# A nanobody on the helical surface of RepC

The surface this nanobody covers on RepC, a replication initiation protein from Rhizobium, is largely helical, with acidic side chains lying beside a hydrophobic patch. All structures and changes in binding described here are computed, not measured.

Target: SLNAGDLGTACPDAMEFIGDVRSDRDLIMGVSRMRGAFGVSASGWEEATREIGALCASATLVYVVQMQTRPAPGSDPIKNAGGYFRAMVRLIKAGQVDLPREIFKMKTVHL

Starting nanobody: QVQLQESGGGLVQAGGSLRLSCAASGNTSSIRAMGWYRQAPGKEREFVAAISRSGLALYADSVKGRFTISRDNAKNTVYLQMNSLKPEDTAVYYCASFNFSYWGQGTQVTVSS

Numbering runs sequentially along each chain, with no antibody scheme. Initially, the binder's A33, A50, S52, L56 and L58 surround target F17, while its R32 and R53 form salt bridges with target D20 and E16. Binder F47 rests on target A37, and F98 on target M34. Every swap is in the binder, and each mutant is compared with the working design, the best so far.

## The hydrophobic patch around target F17

The model says L56F+F98T strengthens the interface. In CDR2, F56 keeps the leucine's contacts with target F17 and T69, trading D13 for Q68. In CDR3, T98 gives up target M34 and only grazes E16 and G19. The broad ring at 56 may suit the patch, though neither swap is tested alone. Both enter the working design.

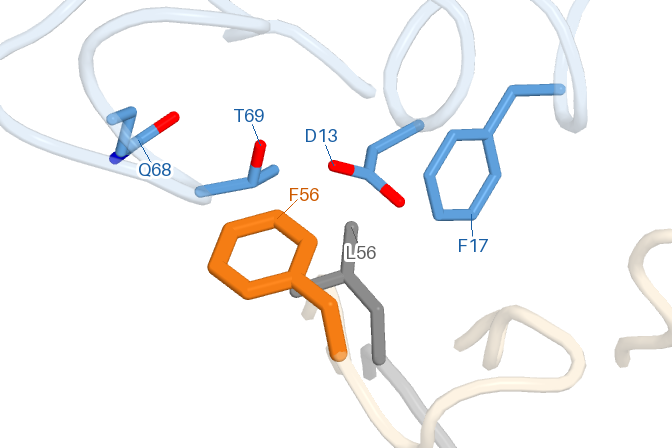
L56F beside target D13, F17, Q68 and T69, with the old side chain gray, the new one orange and target residues blue. Dashes in these pictures mark polar contacts in a single prediction; the text counts only contacts that most of the models share.

With R32G+I51F+L58V+T98L, the nanobody is predicted to bind more loosely. Glycine at 32 in CDR1 removes the salt bridge to target D20, and binder R53 loses its own to E16. V58 still meets target F17 and F38, L98 reaches F17, and F51 stays as peripheral as the isoleucine. The added nonpolar contact may not repay two lost charge pairs.

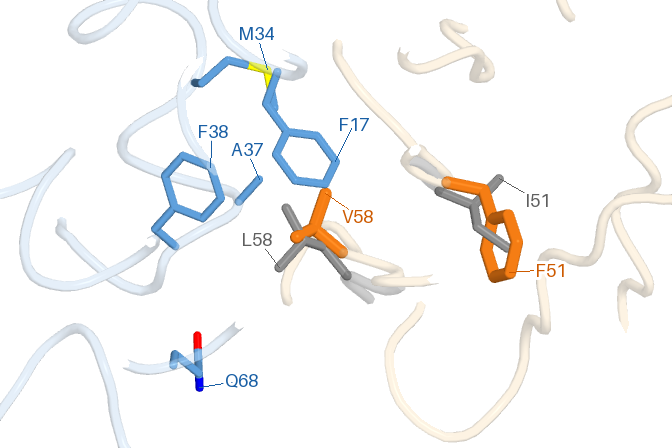
L58V and I51F near target F17, M34, A37 and F38.

After R32P+S54T+L58D, the binder is expected to hold on far more loosely. No reliable pose emerges, so only the old contacts offer clues. Proline cannot pair with target D20, and aspartate brings a charge to where L58 lay against target F17 and F38. Either could be costly, whereas S54 had little contact to lose.

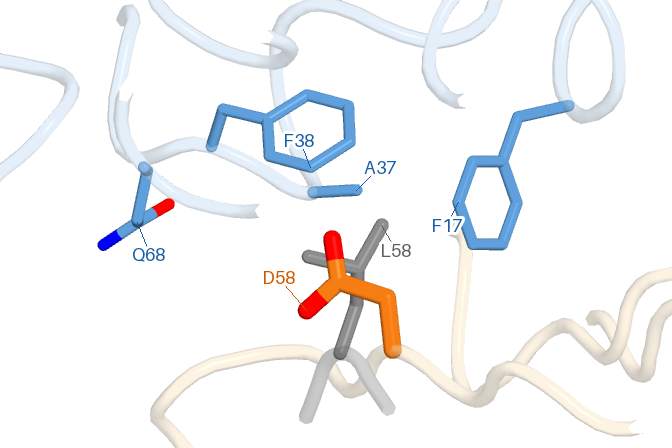
L58D with target F17, A37, F38 and Q68.

## CDR2 along target D13 and E16

For R53S+F100L, predicted binding holds steady. S53 keeps the backbone hydrogen bond to target E16 and replaces the salt bridge with another hydrogen bond. In CDR3, L100 lies against target R33, where the phenylalanine met M34. The charge at 53 therefore seems dispensable, unless the swaps offset each other. The working design stays unchanged.

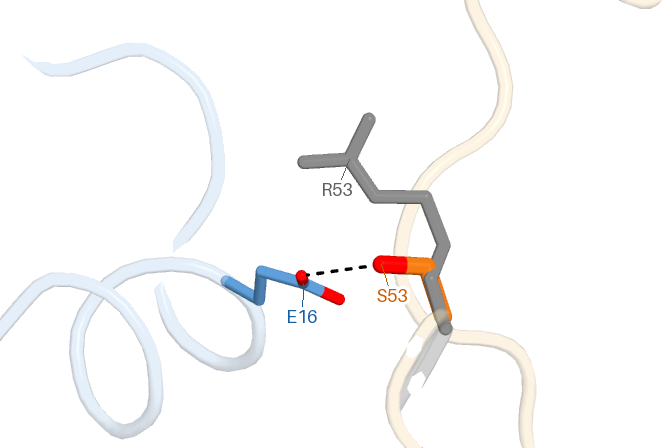
R53S next to target E16.

A33L+S52D+S54G+F56Y is predicted to reduce affinity sharply. The complex cannot be modelled with confidence. Binder A33 and S52 both sat against target E16 and F17, so leucine may crowd the site and aspartate may repel E16. The effects of trimming 54 and adding a hydroxyl at 56 cannot be separated from these.

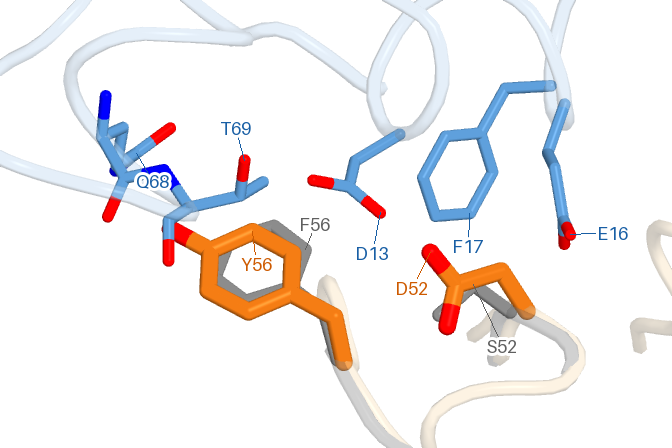
F56Y and S52D, laid onto the earlier design's pose, with target D13, E16, F17, Q68 and T69.

Modelling suggests that with I51F+S52F+T98Q+N99S the binder loses much of its affinity. Again its placement is uncertain. A ring at 52 may not fit where serine met target E16 and F17. Binder I51 and T98 made only glancing contacts, and N99 had a backbone hydrogen bond to target R33.

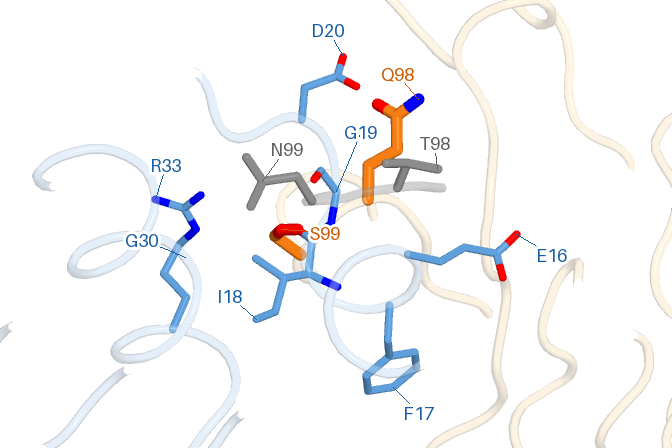
N99S and T98Q near target E16, F17, G19 and R33.

According to the model, S52A+R53Y+F56L weakens the interface. A52 retains serine's contacts, while Y53 keeps only the backbone hydrogen bond to target E16. L56 touches target D13 and T69 but no longer F17 or Q68. Losing the ring plausibly outweighs a new hydrogen bond from binder T98 to the target F17 backbone, although Y53 may share the cost.

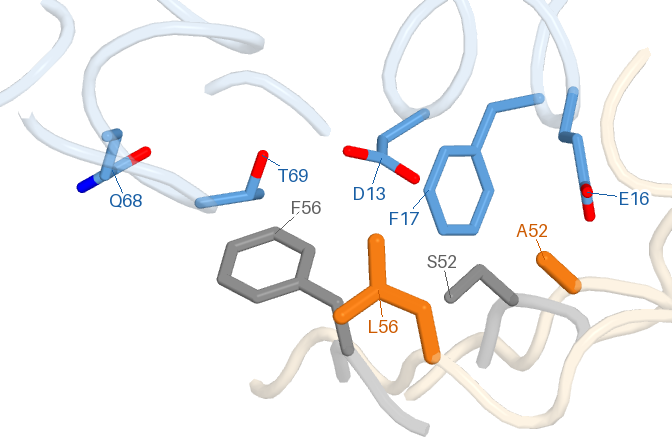
F56L and S52A with target D13, E16, F17, Q68 and T69.

The S52G+S54R+N99D mutant is predicted to bind more tightly. Where S54 merely brushed target D13, R54 forms a salt bridge with it, lies against P12 and hydrogen-bonds to the P12 backbone. G52 makes less contact than serine, and D99 exchanges the backbone bond to target R33 for contact with G19.

Nearby, binder F56 gains target D13 and V65 while leaving Q68, and T98 bonds to the target F17 backbone. A long cation suits this acidic stretch, and glycine may let the loop settle around it. All three swaps are carried forward.

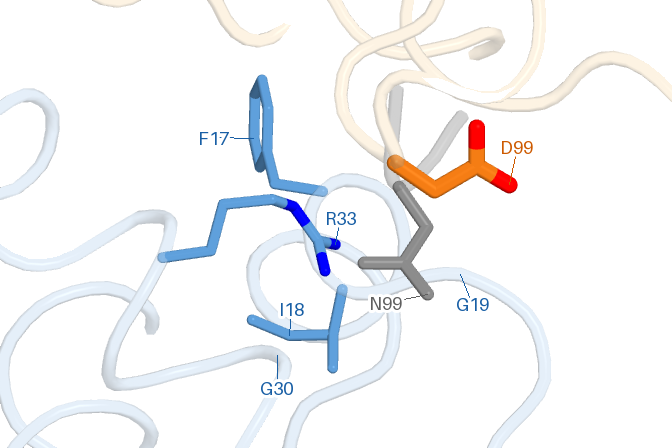
N99D near target F17, I18, G19, G30 and R33.

After G52S+R54S+F56L, the binder is expected to grip more loosely. Both serines hydrogen-bond to target E16, but the contacts of 54 with P12 and D13 vanish, as does the hold of binder R53 on E16. L56 keeps only target D13, losing F17, V65 and T69. The small polar groups apparently cannot make up for the arginine and the ring.

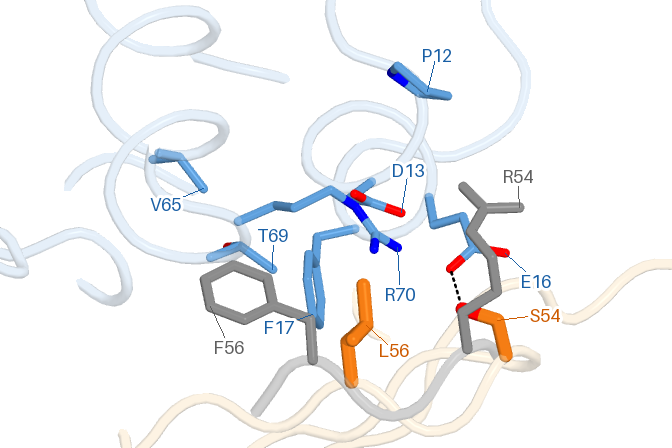
F56L and R54S with target P12, D13, E16, F17, V65 and T69.

## CDR1 and CDR3 beside the central patch

With R32K+M34I+G55L+S101L, predicted binding improves. Binder R32 has by now shifted onto target G19, whereas K32 lies against E16 and restores the salt bridge to D20. Binder R54 adds contact with target D13 and E16, including a backbone hydrogen bond to E16, but loses its bond to the P12 backbone. Binder R53 gives up its salt bridge.

Positions 34, 55 and 101 make no steady target contact before or after, so any contribution from them is presumably indirect. The working design takes all four swaps.

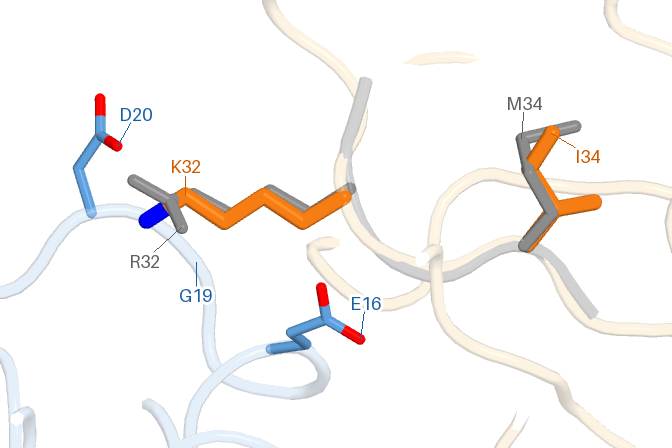
R32K and M34I, with target E16, G19 and D20.

A33H+D99S is predicted to lower affinity greatly. H33 still touches target F17, and S99 skims G19 and R33 as the aspartate did. The visible damage is at binder T98, which loses its contact with target F17 and its hydrogen bonds to F17 and R33. The larger histidine may displace CDR3, but a role for 99 cannot be excluded.

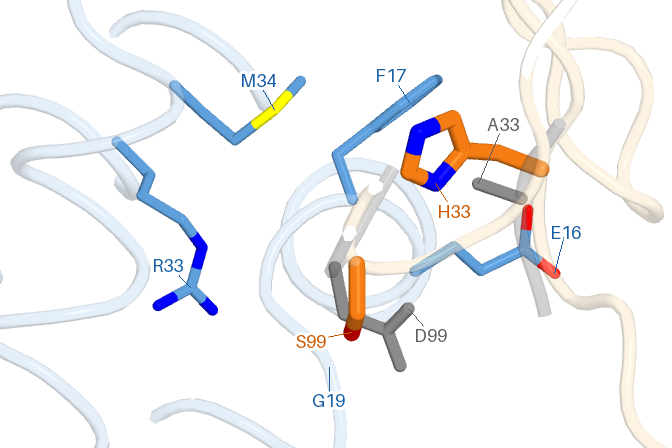
A33H and D99S with target E16, F17, G19, R33 and M34.

Modelling suggests that I51T+F56D+T98V costs the binder much of its affinity. No dependable pose is found. Aspartate replaces a ring that spanned target D13, F17, V65 and T69, and could repel D13. Valine matches threonine's shape but has no hydroxyl to offer the target F17 backbone. Binder I51 had little contact to lose.

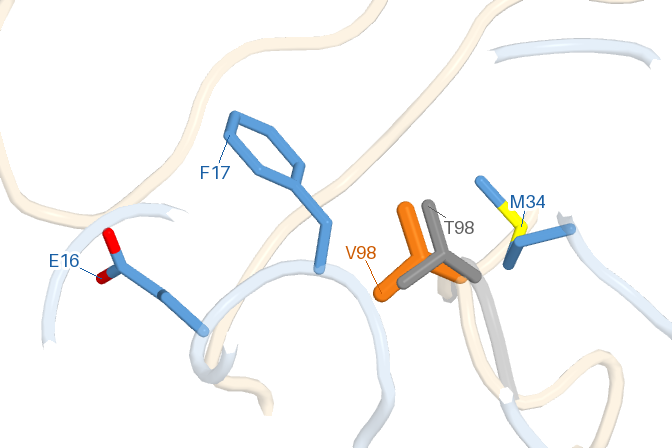
T98V beside target E16, F17 and M34.

The model says A33Y+I51V+G52F+R53N greatly weakens the interface. It cannot place this mutant reliably. Two rings replace tiny residues next to target F17, so crowding is a likely cause. Position 51 was marginal, and R53 contributed only a backbone hydrogen bond, which asparagine could in principle keep.

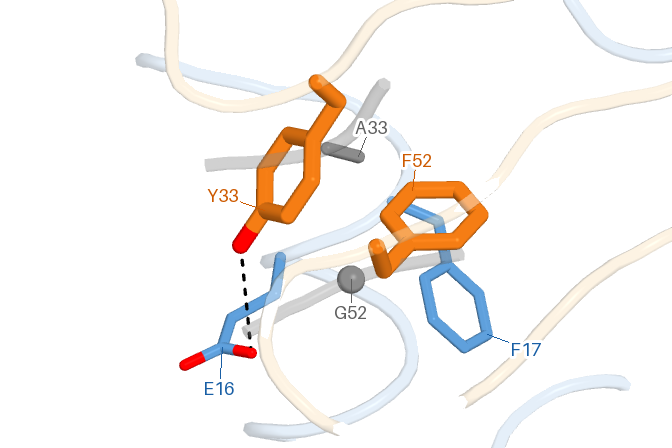
A33Y and G52F with target E16 and F17.

## The CDR2 tip and the CDR3 contacts

G52S+R54S+L58V+F100G is expected to bind more loosely. The serines again hydrogen-bond to target E16, while the salt bridge to D13 and the backbone bond from binder R53 disappear. V58 loses target F38, and G100 scarcely reaches R33, though binder D99 gains a backbone bond to it. Shorter side chains seem to leave too much surface uncovered.

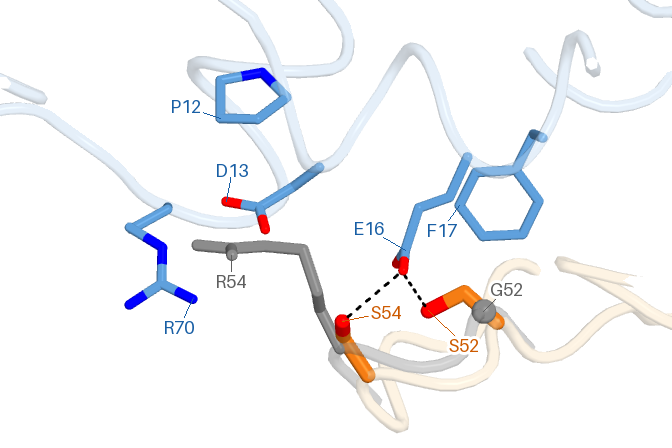
R54S and G52S with target P12, D13, E16, F17 and R70.

After R54D+F56Y+T98I+D99W, the predicted hold is far looser. D54 puts a negative charge beside target D13, probably turning attraction into repulsion. Y56 hydrogen-bonds to target Q68 but leaves D13 and V65. I98 keeps its contact with target F17 but loses M34 and both hydrogen bonds. New contacts from W99 to target E16, G19 and D20, and from binder A33 to E16, evidently do not compensate.

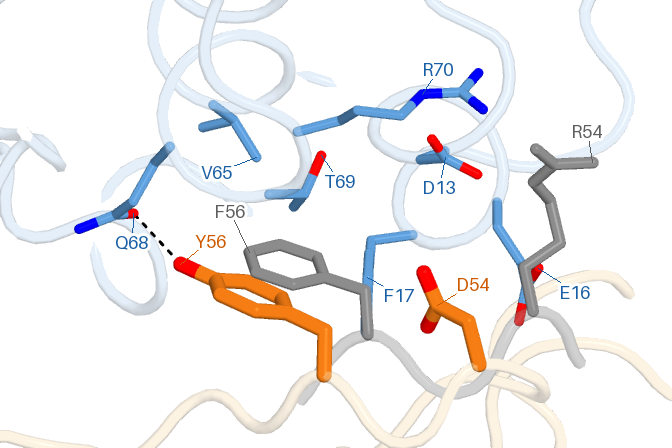
F56Y and R54D with target D13, E16, F17, V65, Q68, T69 and R70.

With I51L+G52K+F56L+T98I, predicted binding deteriorates severely. The pose is too uncertain to yield new contacts. Lysine might complement target E16, but may be too long for position 52. The mutant also alters the peripheral I51, removes the ring at 56 and gives up the hydroxyl at 98, so no single cause stands out.

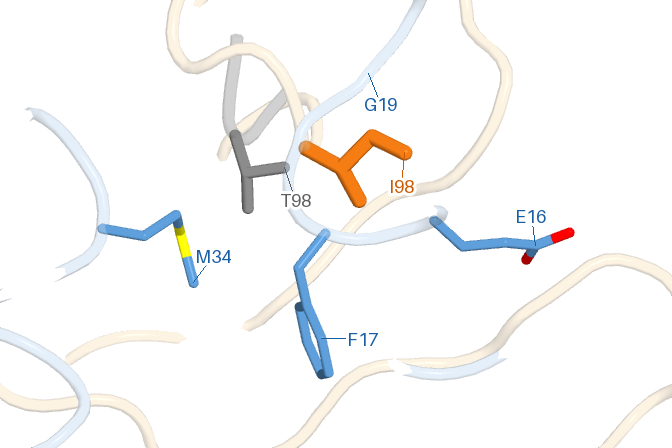
T98I near target E16, F17, G19 and M34.

I34M+G52S+R54S+F100K is predicted to reduce affinity sharply. The serines bond to target E16, but 54 again loses P12 and D13. Binder R53 loses its bond to E16, and T98 its nonpolar contact with target F17. K100 lies against target R33, plausibly an uncomfortable neighbour for a cation. Position 34 still makes no steady contact, so the contacts say nothing about that swap.

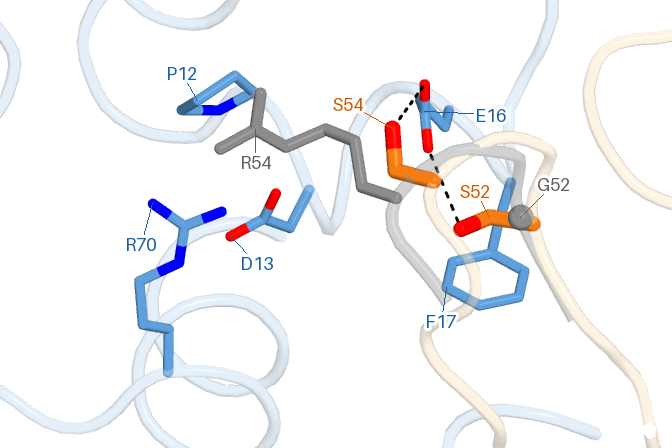
R54S and G52S near target P12, D13, E16, F17 and R70.

## What the RepC surface asks of a binder

The best design carries R32K+M34I+S52G+S54R+G55L+L56F+F98T+N99D+S101L. It is predicted to bind far better than the starting nanobody, with a confidently modelled interface.

Its sequence: QVQLQESGGGLVQAGGSLRLSCAASGNTSSIKAIGWYRQAPGKEREFVAAIGRRLFALYADSVKGRFTISRDNAKNTVYLQMNSLKPEDTAVYYCASTDFLYWGQGTQVTVSS

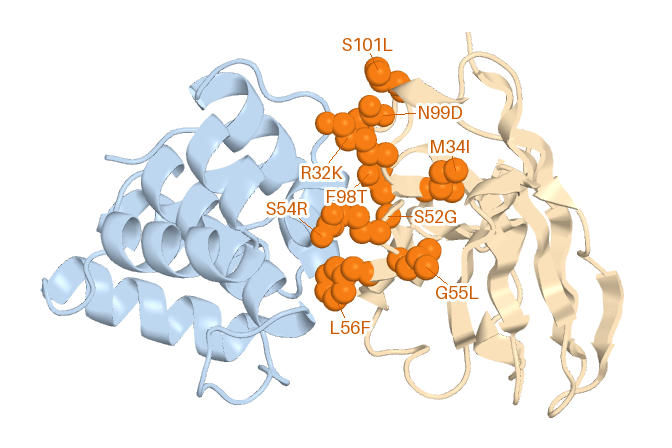
The whole final complex, with the target pale blue, the binder pale orange and side chains that differ from the start as orange spheres.

Because swaps come in groups, the preferences at individual positions are inferences. The predictions favor enclosing target F17 with small binder residues at 33, 50 and 52, phenylalanine at 56 and leucine at 58. They favor cations along the acidic edge: lysine at 32 for target D20, and arginine at 54 for D13, despite the nearby target R70. At 53, a backbone hydrogen bond to target E16 appears to be enough.

Threonine at 98 supplies both a hydrogen bond and nonpolar contact to target F17. Binder F47 covers target A37, and a sizeable hydrophobic residue at 100 covers target R33. The predictions argue against bulk at 33 or 52, negative charge at 52, 54, 56 or 58, and giving up the ring at 56 or the threonine at 98.